User: What surface does this minibinder cover? The target is the plastid lipid-associated protein/fibrillin conserved domain-containing protein from Rhodosorus marinus.

Target sequence: MEGAFINPVWVTGLKDESSFVERSCRRVIMNASKAKRSSMLKEKVLVSLKGLEKGYGSVVVTDDQDDIIDDLVCDLEDENPEPSAEDSSFMVGRWKLLFTSSSLTRFQKGISGIHSLLPVGKSMDLEQVIEPEDFRSYLVEKVSYFGGALKGDALIDGRYKWLSSNRLSWMPDVLNLWFLRFQAESGWKALGAFRSLEVTYLDYELKIERGEVGQIYIWKRIE

Starting binder: SDEEFEDAGGRVLLGAPDMPDETKQLVRLMLRGDPEERLRTAEEMERAIQAGRSVEEVIEEFRRR

The two are predicted to dock like this:
Amino acid sequence: MEGAFINPVWVTGLKDESSFVERSCRRVIMNASKAKRSSMLKEKVLVSLKGLEKGYGSVVVTDDQDDIIDDLVCDLEDENPEPSAEDSSFMVGRWKLLFTSSSLTRFQKGISGIHSLLPVGKSMDLEQVIEPEDFRSYLVEKVSYFGGALKGDALIDGRYKWLSSNRLSWMPDVLNLWFLRFQAESGWKALGAFRSLEVTYLDYELKIERGEVGQIYIWKRIE
Amino acid sequence: SDEEFEDAGGRVLLGAPDMPDETKQLVRLMLRGDPEERLRTAEEMERAIQAGRSVEEVIEEFRRR
């Protein structure tokens, strides 16, 4: 319980006796109010990302836009319905990156380095898959060349572990680029952003993580 | 720490056997040369494919370079 106390005096319609019935109605009303506020704040965040979510690696974001998004994210984080991401089944699934403020992740070479190896391509999406068993997590950078004539995934296999109830560490192992396979190494700068992330908001549809200096990652569930 | 994403081609461990042969040939041609040559090759391939040439025609032309 967040320590907030809801005044039960205004709960109406329940009446003949039982303080148990009145307290149950208060809890239902409180949960509905929190869910409504959380849903409203989530919508504000998603609206603020319009036009930016297609630019995983290409959209320039101004300082003012970063500040607006950070303020909205902070408001949403205060309404986090899952106090322990480690214990939440919502972590498992497939997530699409909608937004990041991390310069290590954003833009220049993607997270796999494929554009330094095979230039003139585009990163279409970054996805994260978190599996329930064996502590496996994959990053998938979807790329396209020549207007779609050549498509592929840069798949970065790895493992995660919980450092705390909300802090996740991910260690890469193998990088796959079509028919090429590389040993992923822990010192890769672009992958370093994912070594320690704190889950600051989690519901079934949306996950927000922050890096060590407050960089934001906003993920939307797609499976 | 390893900052060598750009040098990854020299550490190929395994192939992806289910990739179409045409795609493999194209990627091998794109990997030839130093970084400046790869950029020029990719730009030329992009222009050729956008102009309507087939991937097979592009592969054949660039194989001879």

Model: It covers a largely hydrophobic patch. The binder's opening loop runs along target L180, R181 and F182, while its two helices cover L117 to V120, F146 and F179. Every structure and outcome here reflects a prediction of the interface, and none is a laboratory measurement.

User: The first step changes the binder by E6D+D7E+L14A. E6 and D7 have no steady contact, and L14 grazes target F179 and L180. Should I anticipate weaker binding?

Model: Yes, much weaker binding is anticipated, with no reliable pose. The acid swaps preserve charge while alanine removes hydrophobic bulk, but their effects cannot be separated.

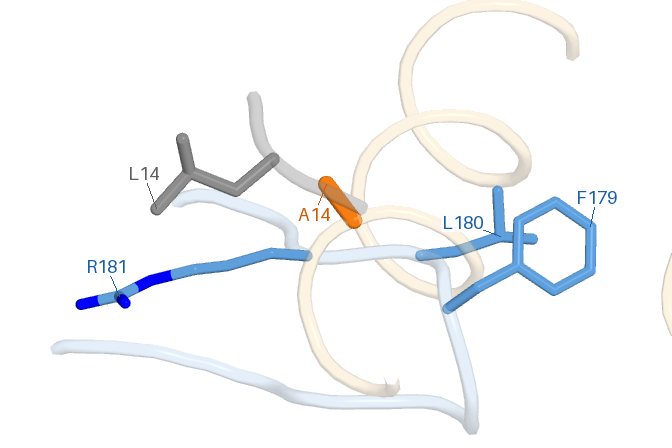
Binder L14A near target F179, L180 and R181, with the old side chain gray, the new one orange and target residues blue. The close-ups each come from a single predicted structure, whose polar contacts are dashed; the text follows the consensus of the predictions, so the two can differ.

User: In the first helix, L31 packs on target L117 and L118; in the second, R38 rests on P119. Would L31P+R38V bind less well than the starting design?

Model: Yes, far less well in the prediction, which cannot place it confidently. Proline may disrupt the helix, and valine has little of arginine's reach.

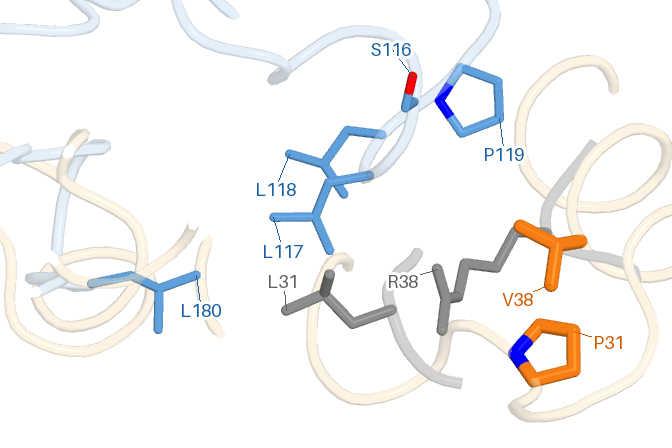
L31P and R38V beside target L117, L118 and P119.

User: In the loop, E6 has no steady partner and V12 packs on target L180. Would E6L+V12I be a gain or a loss?

Model: A large predicted loss, with no dependable pose. Removing a charge or crowding the loop could be responsible.

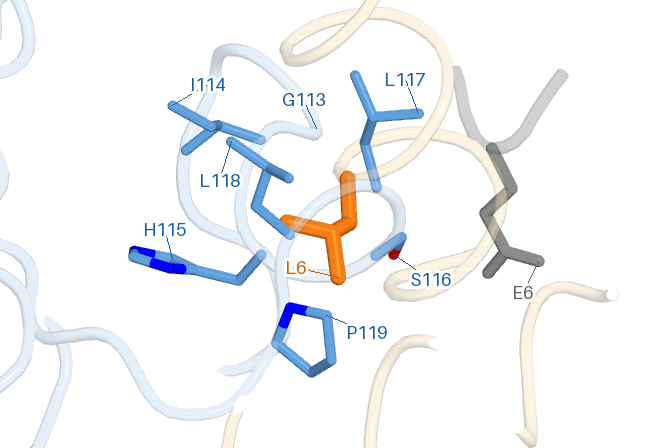
E6L near target S116, L117 and L118.

User: Does R38V alone, at the contact with target P119, improve or worsen binding?

Model: It worsens predicted binding and leaves the pose uncertain. Valine is short, uncharged and poorly suited to helices, any of which could matter. The loss is smaller than with L31P included, suggesting that the proline does additional harm.

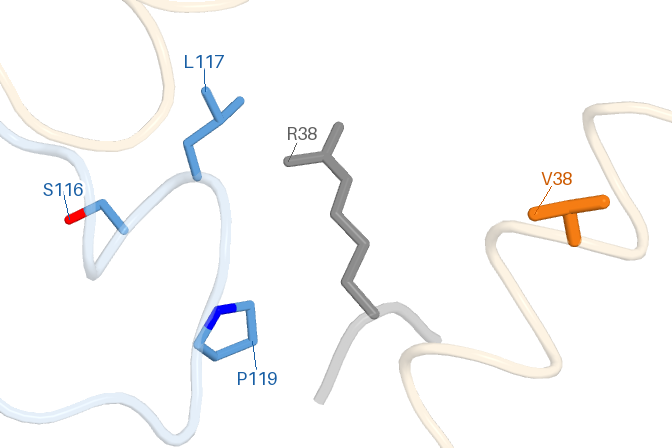
R38V beside target S116, L117 and P119.

User: Loop residue R11 brushes target R181, F182 and Q183, and L26 in the first helix brushes F146 and L150. Does R11E+L26Q lose or gain affinity?

Model: It loses predicted affinity, and its placement is unreliable. The charge reversal may matter, as may putting a polar group beside hydrophobic residues.

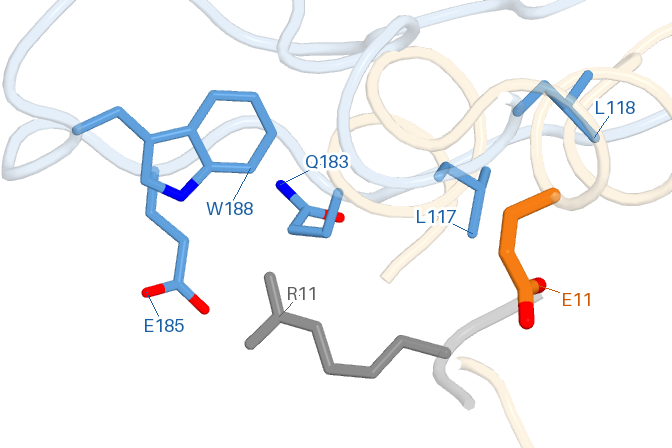
R11E near target Q183, E185 and W188.

User: Loop residues E3 and E6 lack steady contacts, while I49 in the second helix packs on target F146. Would you keep E3Y+E6V+I49V or drop it?

Model: Drop it; modelled binding suffers and no clear pose emerges. Valine might cover F146 less fully, but two charges also disappear.

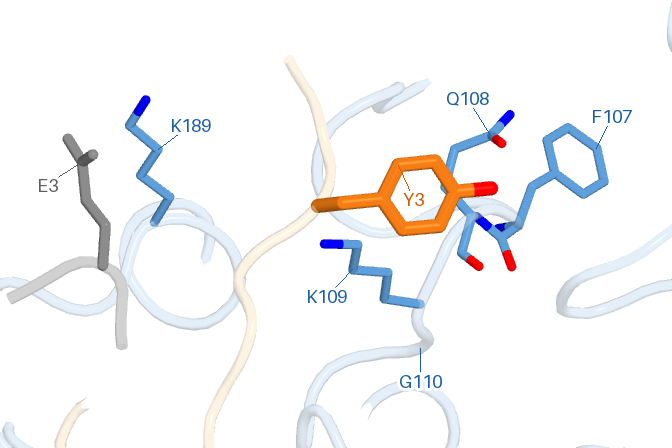
E3Y near target F107, K109 and K189.

User: E22 in the first helix has no steady contact, and E46 in the second packs on target V120 and F146. Would one expect E22P+E46D to bind less well?

Model: No, one would expect much better binding, and this becomes the best design so far. D46 keeps both partners, P22 has no steady contact, and binder T23 gains packing on target L150. Proline may steady the start of the helix, and the shorter acid may fit better, but neither change is tested alone.

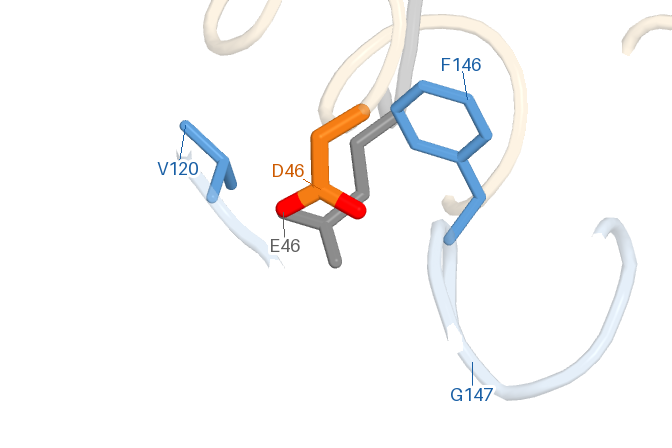
E46D beside target V120, F146 and G147.

User: On that design, L14 has no steady contact, I49 packs on target F146, and Q50 skims F146 and G147. Would L14A+I49L+Q50R bind less well?

Model: Yes, the prediction is far poorer, without a trustworthy pose. Leucine's different branching might fit F146 badly, though either accompanying change could be the cause.

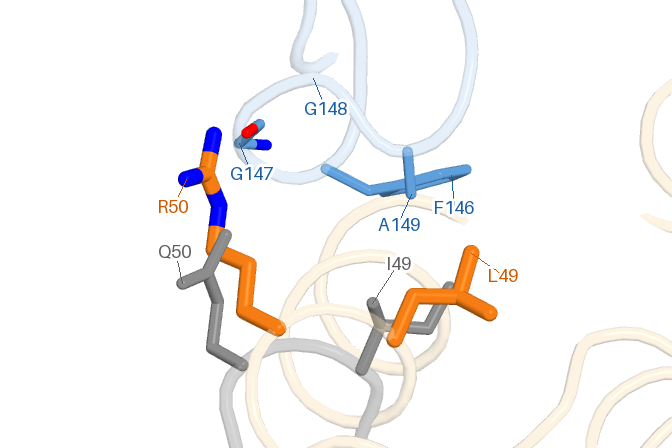
I49L and Q50R near target F146, G147 and A149.

User: E6 now grazes target L117, and V27 in the first helix packs on L150, W178 and F179. Is E6R+V27A a gain or a loss?

Model: A large computed loss, with the pose unresolved. Alanine probably leaves a gap in that hydrophobic cluster, although the charge reversal may contribute.

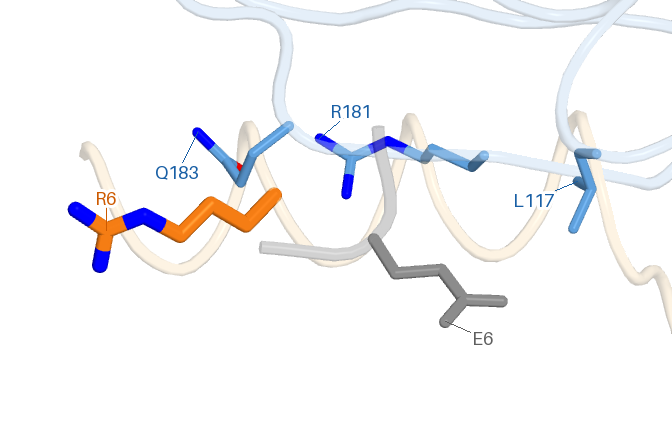
E6R near target L117, R181 and Q183.

User: Loop residue V12 now only lightly touches target R181. Does V12A improve or worsen binding?

Model: It sharply worsens predicted binding, and no firm pose remains. So light a contact hardly explains this; valine may help hold the loop extended beside the target strand.

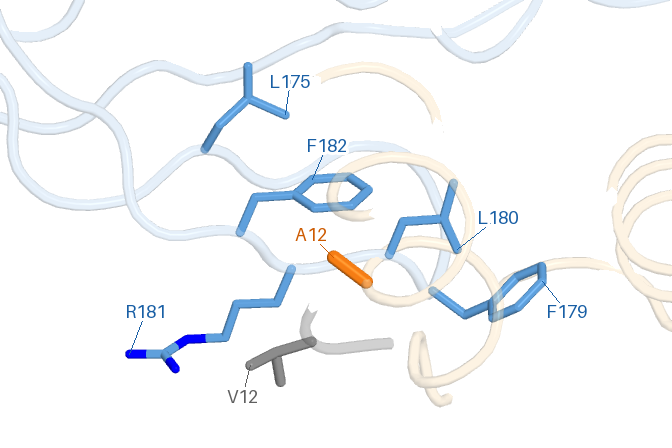
V12A near target L180, R181 and F182.

User: D2, near the binder's N-terminus, packs on target S116. Does D2E lose or gain affinity?

Model: It loses a great deal of predicted affinity and cannot be placed reliably. The charge is unchanged and the side chain only one carbon longer, so the contacts offer little explanation.

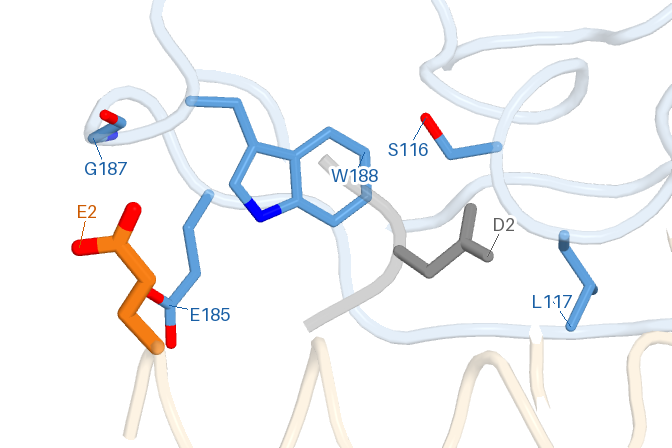
D2E near target S116, L117 and W188.

User: G9 in the loop brushes target F182 and Q183. Keep G9P or drop it?

Model: Keep it; predicted binding improves, making this the best design so far. The pose shifts and P9 packs on F182. Proline plausibly stiffens the loop while offering a nonpolar ring to the aromatic side chain.

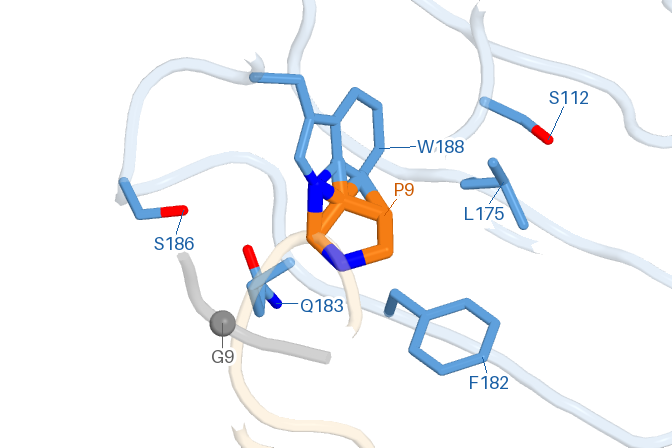
G9P near target F182, Q183 and W188.

User: In this pose, loop residue L14 packs on target F179. Should I anticipate weaker binding from L14F?

Model: No, comparable binding is anticipated, so leucine stays. F14 only grazes L180 and R181, suggesting that the larger ring finds no extra packing.

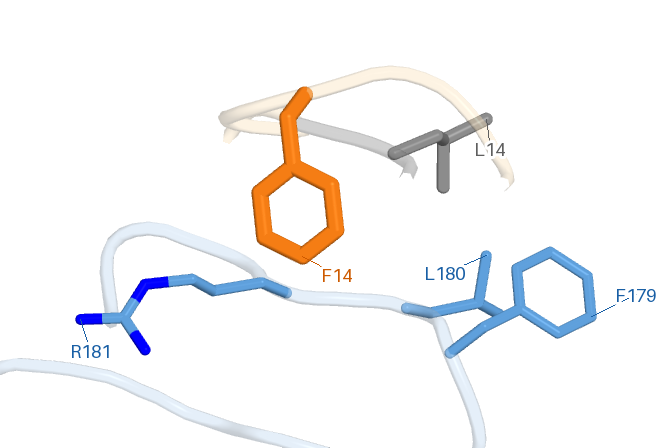
L14F beside target F179, L180 and R181.

User: Loop residue F5 now has no steady contact, and I49 still packs on target F146. Would F5W+I49L bind less well than the best design so far?

Model: Yes, far less well as modelled, with no convincing pose. I49L appears in a second losing combination, which is suggestive, but tryptophan's bulk could also disturb the loop.

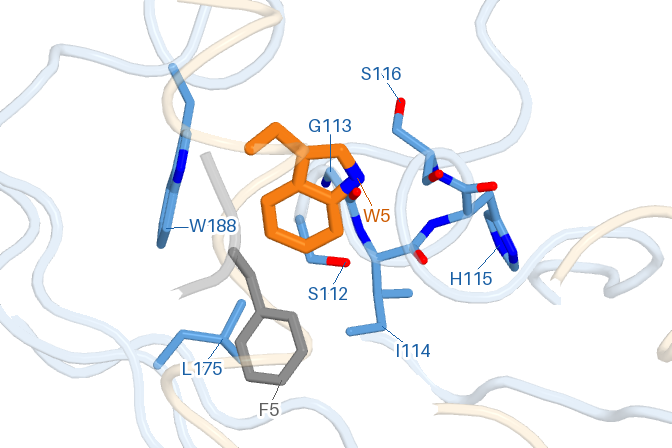
F5W near target S112, G113 and W188.

User: A8 in the loop grazes target W188, and M30 in the first helix packs on L118, Y145, F146 and L150. Is A8F+M30V a gain or a loss?

Model: A large predicted loss, with uncertain placement. Valine probably cannot span the pocket as flexible methionine does, and phenylalanine may crowd the loop.

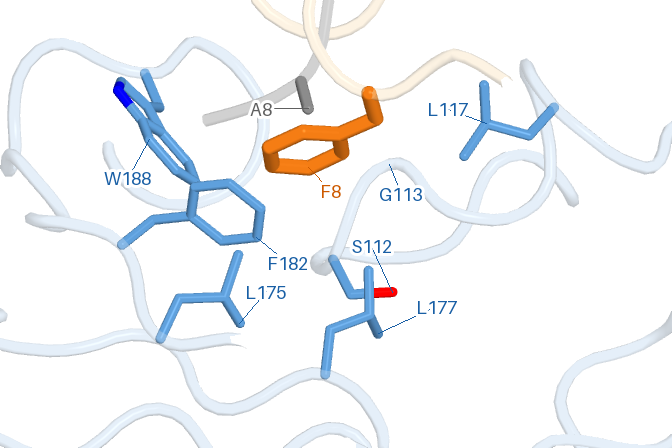
A8F near target L117, F182 and W188.

User: In the loop, L13 makes a backbone hydrogen bond with target R181 and A16 has no steady contact. K24 in the first helix packs on F179. Does L13A+A16P+K24A improve or worsen binding?

Model: It improves predicted binding, and all three changes carry forward. A13 keeps the hydrogen bond, which needs no particular side chain, and also packs on R181. A24 still meets F179, while P16 has no steady contact. Loop stiffening and smaller side chains may help, but the credit cannot be divided.

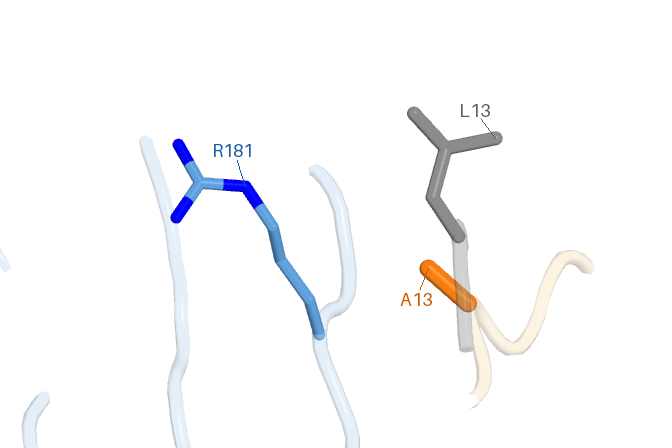
L13A beside target R181.

User: D2 now lacks a steady contact. In the second helix, A42 packs on target P119 and V120, and I49 on F146. Does D2G+A42S+I49Y lose or gain affinity?

Model: It loses heavily in predicted affinity, with no secure pose. Serine brings a hydroxyl to a nonpolar contact, tyrosine may be too bulky, and glycine loosens the chain; any could contribute.

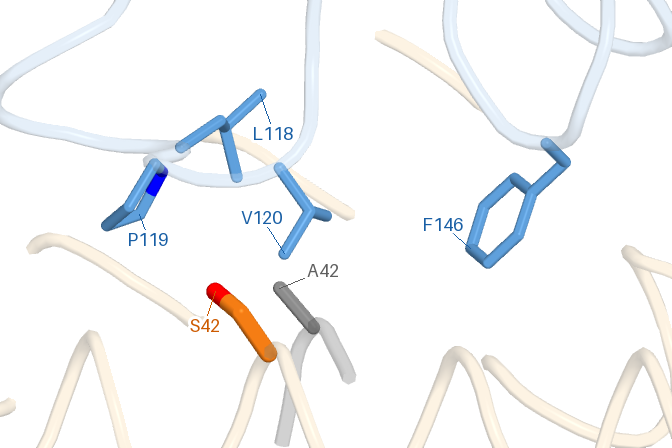
A42S beside target P119, V120 and F146.

User: Which design is best overall, and what does this target want?

Model: The best carries G9P+L13A+A16P+E22P+K24A+E46D. It has a confidently modelled interface and is predicted to bind far better than the start.

Final binder: SDEEFEDAPGRVALGPPDMPDPTAQLVRLMLRGDPEERLRTAEEMDRAIQAGRSVEEVIEEFRRR

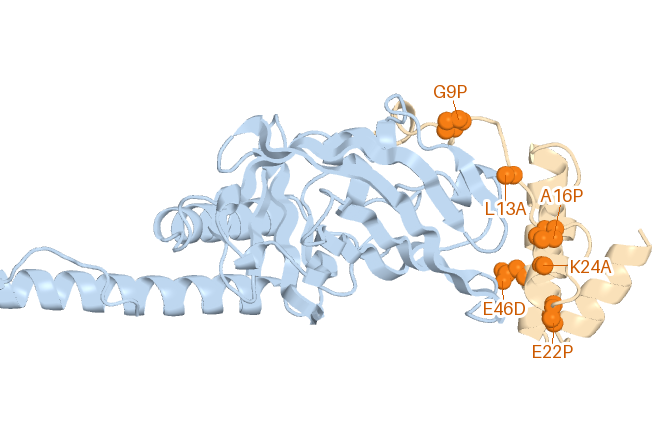
The whole final complex, with the target pale blue, the binder pale orange and side chains that differ from the start as orange spheres.

The predictions favor a hydrophobic first helix: binder L26, V27, M30 and L31 cover target L117, L118, Y145, F146, L150, W178 and F179, flanked by the small T23 and A24. In the second helix, L39 and a small A42 meet target P119, while M45, D46 and I49 surround F146. The long R38 hydrogen-bonds to the backbone of target L117.

In the loop, they favor proline at 9, finally resting on target W188, valine at 12 against F182, and a backbone at 13 that pairs with R181. Binder E6 ends in a salt bridge with target K189. The prolines at 16 and 22 may help through shape alone.

The clearest changes to avoid are R38V, V12A and D2E, each predicted to weaken binding by itself. Proline at 31, smaller side chains at 27 or 30, and replacements for E6 or I49 also look unfavorable, though that evidence comes only from combinations.